How does a protein grip a mostly helical surface where charged glutamates and arginines lie beside greasy leucines and bare glycines? Covering the nonpolar parts sheds water, but any charge buried along the way needs a new partner. This is the problem posed by a MarR family transcriptional regulator from Streptomyces, and the binder is a nanobody. All structures and binding effects here are computed, not measured.

Target: MKTGTETGVEAGTETGAAAGTKPGAGPESKPGAGGVAGPRPGPEAEAATFDFPLVNRTGYLLNKAGALLMQEAERVLEGQGMRMRYFYVLAALEGRHPLSQQDLSRLLNLDPTTMVAIIDEMESAGHVERRRNPADRRRYILHLTDDGRRTLGRASLAVGEVEERFLATVADRDREQLRQILRRLLADRWPSVISCE

Starting nanobody: QLQLVETGGGLVKPGGSLRLSCVVSGFSIDFYWMAWVRQAPGKELEWVSTIFTLTGSTYYEDSVRGRFTISTDNAKNTLYLQMSSLKPEDTAVYYCARSVGAEVTSRGEADPWGQGTQVTVSS

A model of the two together, with the target as the first chain:
């Protein structure tokens, strides 16, 4: 599926937000008159709310909301010349524990060739340094430079503003509850990241 | 509208402790570099401490390391600075700010800023 590589497409009118706003399998036709001539949409089809029963399923809503949020974040980062995977690597390297390229590949579910290319790009840009692992001199540990941390900060600002706009209709208390619900859902399924504490 | 409001300043004797709070509204602090920066009368801004709230990483200026602790309470959208073993040299107005990096060396490296809270360490 092409979801992993967003090429910076900007859906004109926002109405082109693929997975989000334009259901492909439209709801059933309006029932009223029956036999409506197919090629011309009626006024209801243009402005109306579609009847799509899966909106009553929590799993569908979760997937849809996540996809829309990520699409917006990807567009904003693309405007800064940054791919989402680059941002994920920056954020992971600012964590509390030193990480190797292999650790990052496992964390982000990226093949080793792709991870090497990202790290090489980051090192060339002056955002990451490779240092030999004191415990195994044949391996490298990766560190953010000062410029890498500043770059992470700018990207985090941009992504954070997207999230603020996305959640604008949700009260602060409900946002906190949502976060806790999501962490609970992930605790048993992503234990390498969401720990019992 | 983004707003940062610092509280907890006051007069304290050398060796004493204070806890500063910065209540944030208009954005969630969960994803940002959040910093404490201070300014003594007639002096330039001096970066004190920063936390990257997404990861929990903390950074301290050398003169406060071991005496000050930066932390957050994300549920209250609040940044803290616990100050211990206070010295007269710590006297300043303390600001909280949202930073673009681990250190803040100028006003242009953070936005927004709070209005500040006065800390005075004197016998």
């Amino acid at each position: 599926m092409k979801t992993g590589t967003e090429t910076g497409v900007e859906a004109g009118t926002e109405t082109g937000a693929a997975a989000g706003t334009k259901p492909g399998a439209g709801p059933e036709s309006k029932p009223g008159a029956g036999g409506v001539a197919g090629p011309r949409p009626g006024p209801e089809a243009e402005a109306a709310t579609f009847d799509f029963p899966l909106v009553n399923r929590t799993g569908y809503l979760l997937n849809k909301a996540g996809a829309l949020l990520m699409q917006e974040a990807e567009r904003v980062l693309e405007g800064q010349g940054m791919r989402m995977r680059y941002f994920y690597v920056l954020a992971a390297l600012e964590g509390r524990h030193p990480l190797s390229q292999q650790d990052l590949s496992r964390l982000l579910n990226l093949d080793p060739t792709t991870m090497v290319a990202i790290i090489d790009e980051m090192e060339s840009a002056g955002h990451v340094e490779r240092r030999r692992n004191p415990a195994d001199r044949r391996r490298y540990i990766l560190h953010l430079t000062d410029d890498g941390r500043r770059t992470l900060g700018r990207a985090s600002l941009a992504v954070g503003e997207v999230e603020e706009r996305f959640l604008a209709t949700v009260a602060d208390r409900d946002r906190e509850q949502l976060r806790q619900i999501l962490r609970r859902l992930l605790a048993d399924r992503w234990p390498s990241v969401i720990s019992c504490e | 509208q983004l707003q940062l409001v610092e509280t907890g300043g006051g007069l304290v004797k050398p060796g004493g402790s204070l806890r500063l709070s910065c209540v944030v509204s208009g954005f969630s602090i969960d994803f940002y570099w959040m910093a404490w920066v201070r300014q003594a009368p007639g002096k330039e801004l001096e970066w004190v401490s920063t936390i990257f709230t997404l990861t929990g990483s903390t950074y301290y200026e050398d003169s406060v390391r071991g005496r000050f602790t930066i932390s957050t309470d994300n549920a209250k959208n609040t940044l803290y600075l616990q100050m211990s073993s206070l010295k007269p040299e710590d006297t300043a107005v303390y600001y909280c700010a949202r930073s673009v990096g681990a250190e803040v060396t100028s006003r242009g490296e953070a936005d927004p800023w709070g209005q500040g809270t006065q800390v005075t360490v004197s016998s």

Numbering is sequential along each chain, without an antibody scheme, and mutations are always in the binder.

How would you characterise the impact of W33Y/G56D on the bound state? It is predicted to be stabilised. In CDR1, W33 lies against target E94 and R149 and hydrogen-bonds to the R149 backbone. Tyrosine keeps that packing, adds target G153 and bonds to E94 instead, plausibly because its hydroxyl suits a carboxylate. Position 56 in CDR2 only grazes target R96 either way. Neither mutation is tested alone, and both enter the running best.

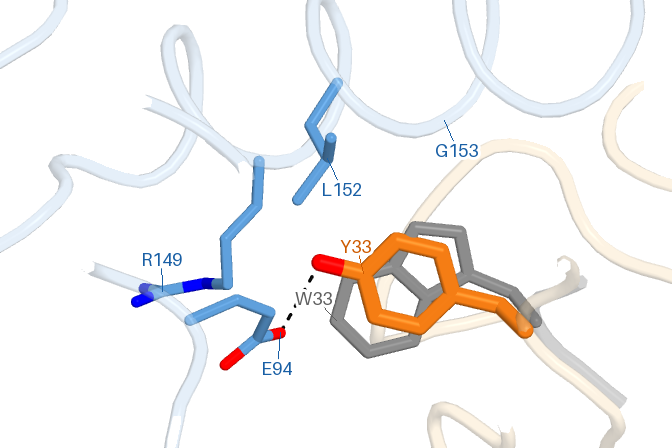
W33Y, with the old side chain gray, the new one orange, and target E94, R149, L152 and G153 blue. In every panel, a dashed line is a polar contact in that particular model; the text goes by what most predictions agree on, which may be fewer bonds.

With G26V/Y32W/S57F/Y59T, is binding tightened or loosened? Greatly loosened, by the look of the prediction, and no reliable pose emerges. In CDR2, S57 and Y59 normally hydrogen-bond to target E94. Phenylalanine lacks a hydroxyl and threonine may not reach, though the CDR1 mutations could share the blame.

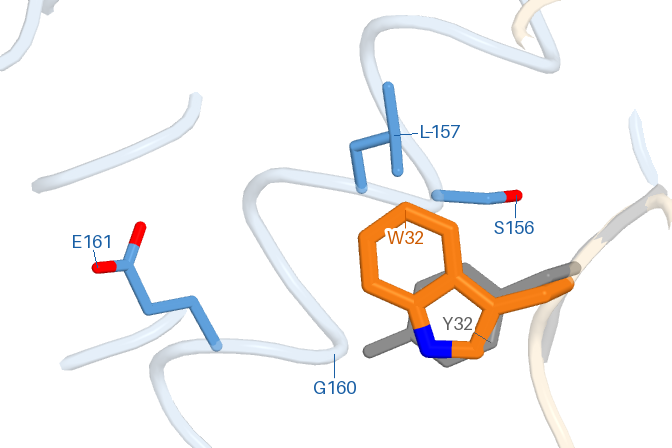
Y32W overlaid on the earlier pose, beside target S156, L157, G160 and E161.

Does F31N/T53K reduce the binder's affinity? Yes, predicted affinity falls. F31 in CDR1 rests on target G160 and E163, while T53 has no lasting contact. The mutant's placement is uncertain, so lost ring packing is only a possible cause.

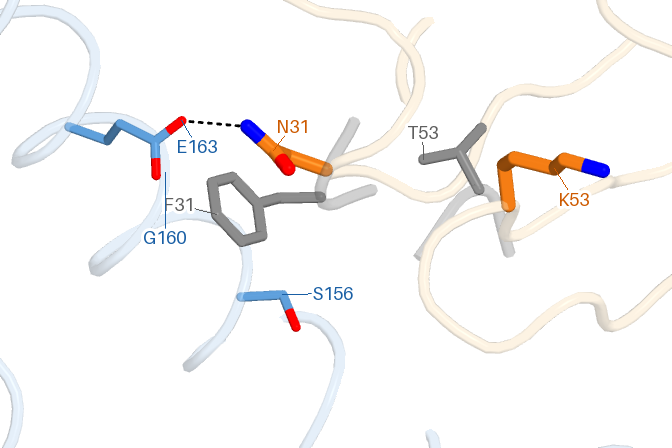
F31N/T53K with target S156, G160 and E163.

Is this binder improved by I29V? It appears not; modelled binding worsens and the pose becomes doubtful. I29 makes no steady contact, so the interface offers no explanation. Its extra carbon may help shape CDR1.

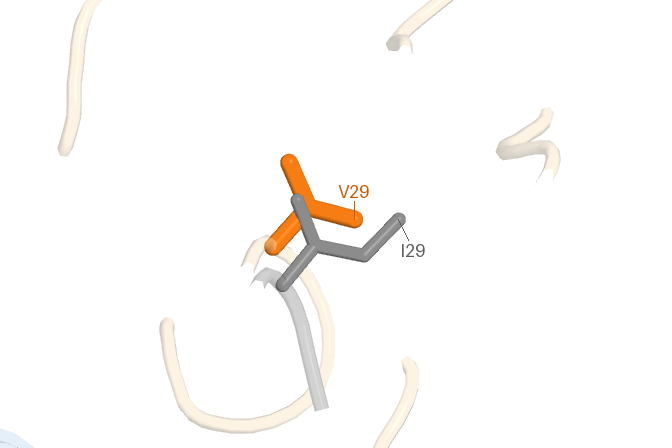
I29V, with no target residue near enough to draw.

Would G26N/Y33H/F52M/L54Y be a step backward? Yes, predicted binding worsens sharply, leaving no trustworthy pose. The mutant replaces both Y33, which bonds to target E94, and the CDR2 ring F52, which covers target E94, L152 and S156. Either loss could matter, as could the other mutations.

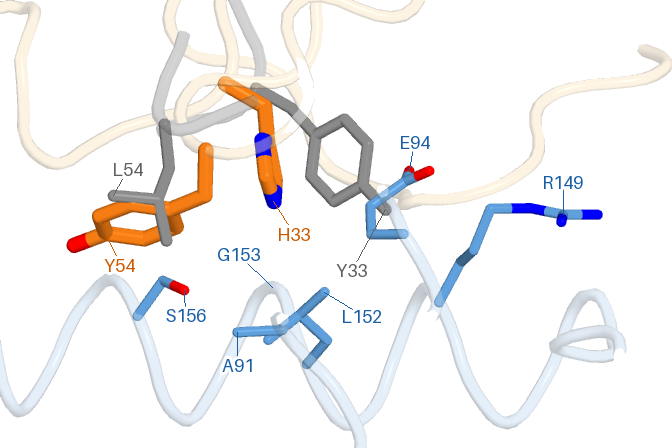
Y33H/L54Y overlaid on the earlier pose, near target A91, E94, R149 and L152.

What impact does D30S/G101N have on the bound state? It is computed to be essentially unaltered, so the running best stays. Serine gives up the salt bridge from D30 to target R179, while N101 in CDR3 gains packing against target R150. These effects may cancel, or both may be small.

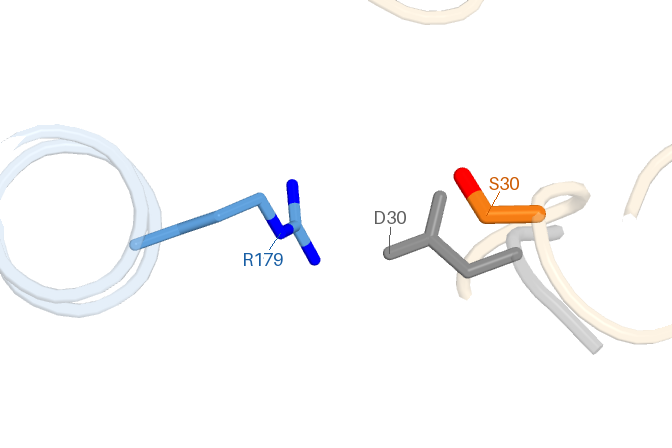
D30S beside target R179.

With Y33E/Y59N, is binding tightened or loosened? Much loosened, according to the model, which cannot place the mutant reliably. Both tyrosines hydrogen-bond to target E94. Glutamate probably repels that carboxylate, and asparagine may fall short of it.

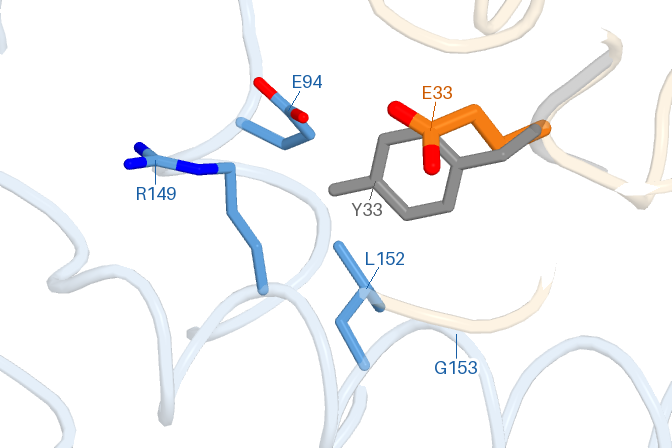
Y33E overlaid on the earlier pose, beside target E94, R149, L152 and G153.

Does S99T/G101N/A102P/E103R reduce affinity for the target? No, it raises the predicted affinity, and this CDR3 mutant becomes the running best. N101 meets target R150, and P102 settles against target R149, which alanine only brushes. Positions 99 and 103 still lack steady contacts. The pose also shifts, bringing binder V100 onto target G153 and R154, so the gain may belong to the loop as a whole.

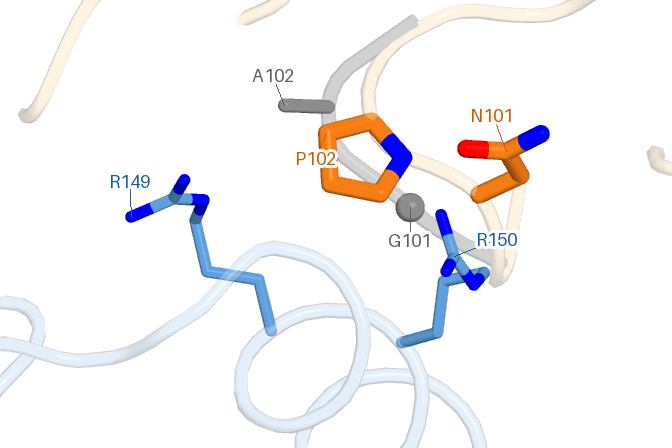
G101N/A102P with target R149 and R150.

Is the binder improved by F27W/Y33W/T55S/Y59R? It appears not; computed binding is far worse, with no dependable pose. Y33, T55 and Y59 all hydrogen-bond to target E94, and replacing them together probably disrupts that network. R59 may also be repelled by target R149.

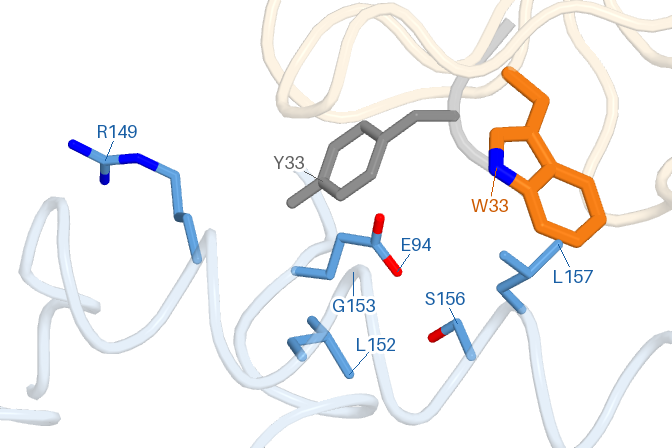
Y33W among target E94, R149, L152 and G153.

Would V100W be a step backward? No, it is a predicted step forward and joins the running best. Valine touches target G153, R154 and L157, and tryptophan keeps these while reaching R150. Glycine leaves an opening on a helix surface, which the broad indole probably covers more fully.

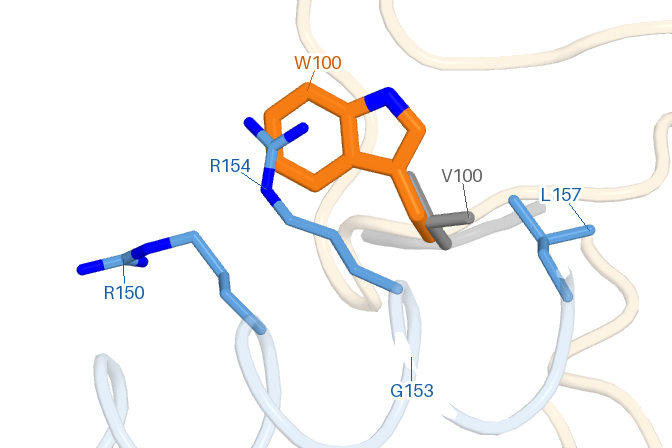
V100W with target R150, G153, R154 and L157.

How would you characterise the impact of F31N/Y33F/W100A/N101G? The modelled bound state is strongly destabilised and its geometry unclear. The mutant removes the F31 ring, the Y33 hydroxyl that can bond to target E94, and CDR3 side chains lying against target R150. Their separate costs cannot be told apart here.

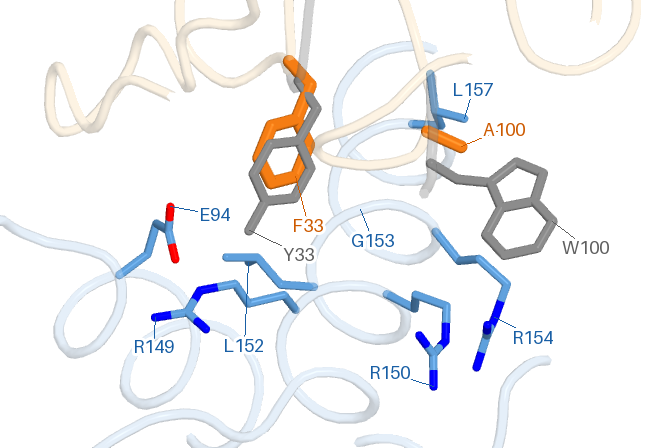
Y33F/W100A with target E94, R149, R150, G153 and R154.

With I29V/W100V, is binding tightened or loosened? Loosened, the prediction suggests. Returning to valine at 100 forfeits the contact with target R150, while target S156 trades binder Y32 for F52. Position 29 stays out of contact, but the earlier single mutants suggest that both changes contribute.

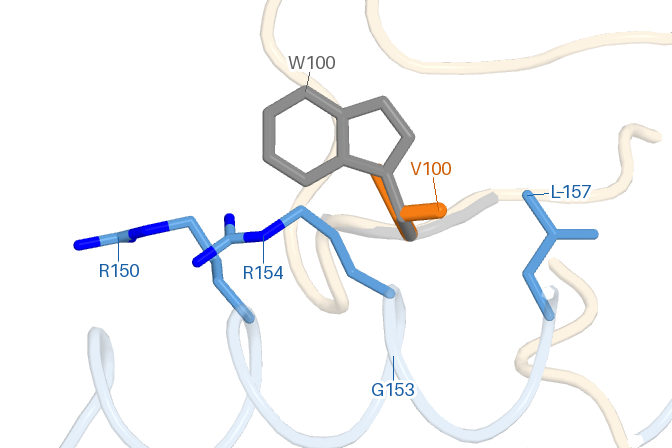
W100V with target R150, G153, R154 and L157.

Does R98L/W100Y reduce affinity? Yes, predicted affinity drops steeply. Leucine preserves the packing of R98 against target L157 but loses its salt bridge to target E161, and Y100 misses target R150. Binder F31 also loses its packing with target G160, and Y32 its hydrogen bond there, suggesting that the disturbance spreads to CDR1.

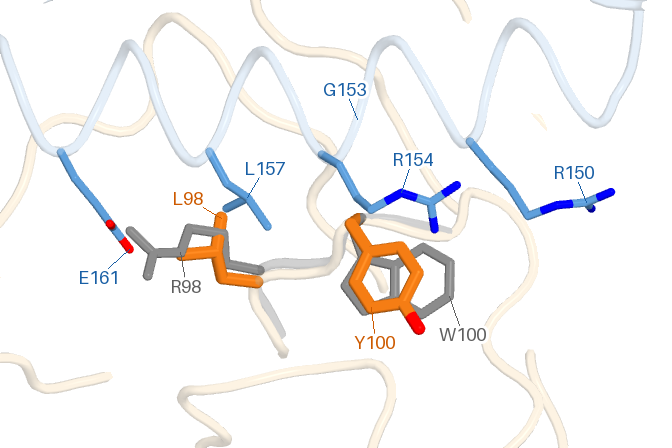
R98L/W100Y with target R150, R154, L157 and E161.

Is this binder improved by F31N? Apparently not; predicted binding is much weaker, and no pose is convincing. In the running best, F31 now nestles among target F87, S156, V159 and G160. A small polar amide is probably a poor match for this largely nonpolar patch.

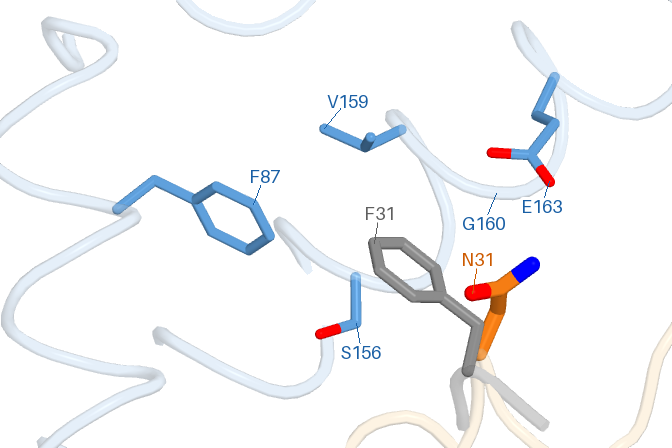
F31N overlaid on the earlier pose, beside target F87, S156, V159 and G160.

Would F31Y/Y32S/Y33E/T55H be a step backward? Yes, a large one in the model, with the pose unresolved. Y32 normally hydrogen-bonds to the target backbone at G160, and T55 does so at E94. Those bonds may be lost, and E33 again risks repelling target E94, but no single cause is isolated.

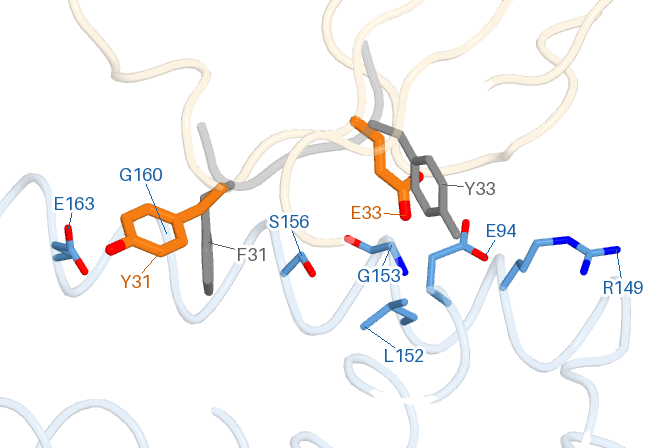
F31Y/Y33E overlaid on the earlier pose, near target E94, R149, S156 and G160.

What does F31L do to the bound state? It is predicted to destabilise it severely, leaving no clear pose. Leucine is hydrophobic too, so greasiness alone seems insufficient. The patch around target F87 and G160 probably needs the size and flatness of a ring.

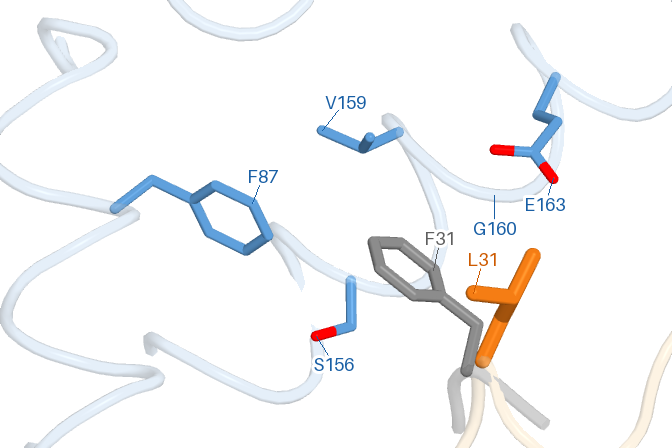
F31L overlaid on the earlier pose, beside target F87, S156, V159 and G160.

With F52H, is binding tightened or loosened? Loosened considerably, by the look of the calculation, and the mutant's position is uncertain. F52 leans on target E94 and L152, and a smaller, more polar ring probably covers that leucine poorly.

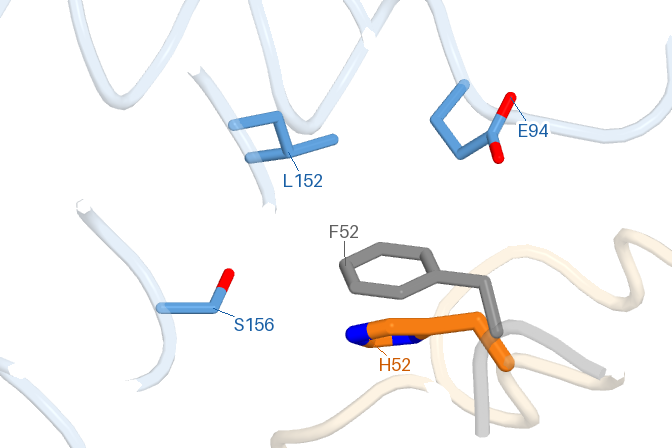
F52H with target E94, L152 and S156.

The best design overall carries W33Y/G56D/S99T/V100W/G101N/A102P/E103R. It is predicted to bind far better than the start, with moderate confidence in the modelled interface.

Its sequence: QLQLVETGGGLVKPGGSLRLSCVVSGFSIDFYYMAWVRQAPGKELEWVSTIFTLTDSTYYEDSVRGRFTISTDNAKNTLYLQMSSLKPEDTAVYYCARTWNPRVTSRGEADPWGQGTQVTVSS

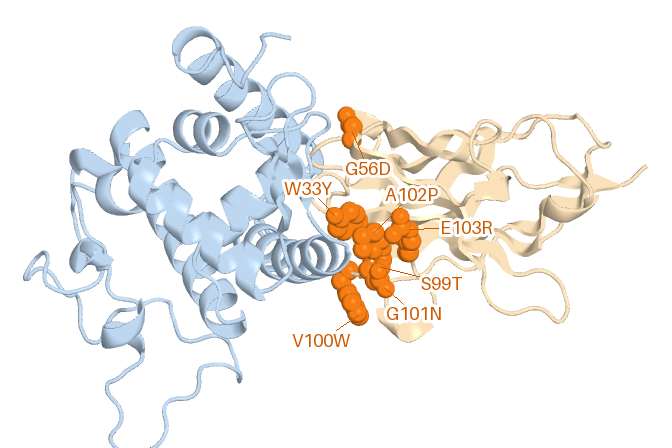
The whole final complex, with the target pale blue, the binder pale orange and side chains that differ from the start as orange spheres.

What, then, does this target want? The predictions favour well-fitted aromatic rings along its helix: phenylalanine at binder position 31 against target F87, V159 and G160, phenylalanine at 52 against target L152, and tryptophan at 100 over target G153 and its neighbours. Single mutants support each choice.

They also favour hydroxyl-bearing side chains around target E94, with binder Y33 and Y59 bonding to its carboxylate and T55 and S57 to its backbone. Binder Y32 bonds to target G160, R98 pairs with target E161, and N101 and P102 lie against target arginines. Evidence for these positions comes only from combined mutations, as does the hint that the salt bridge made by binder D30 is negotiable.

The predictions argue against shrinking the rings at 31, 52 or 100, placing negative charge beside target E94, stripping away its hydrogen-bond partners, or trimming binder I29, which seems to matter even without a steady contact.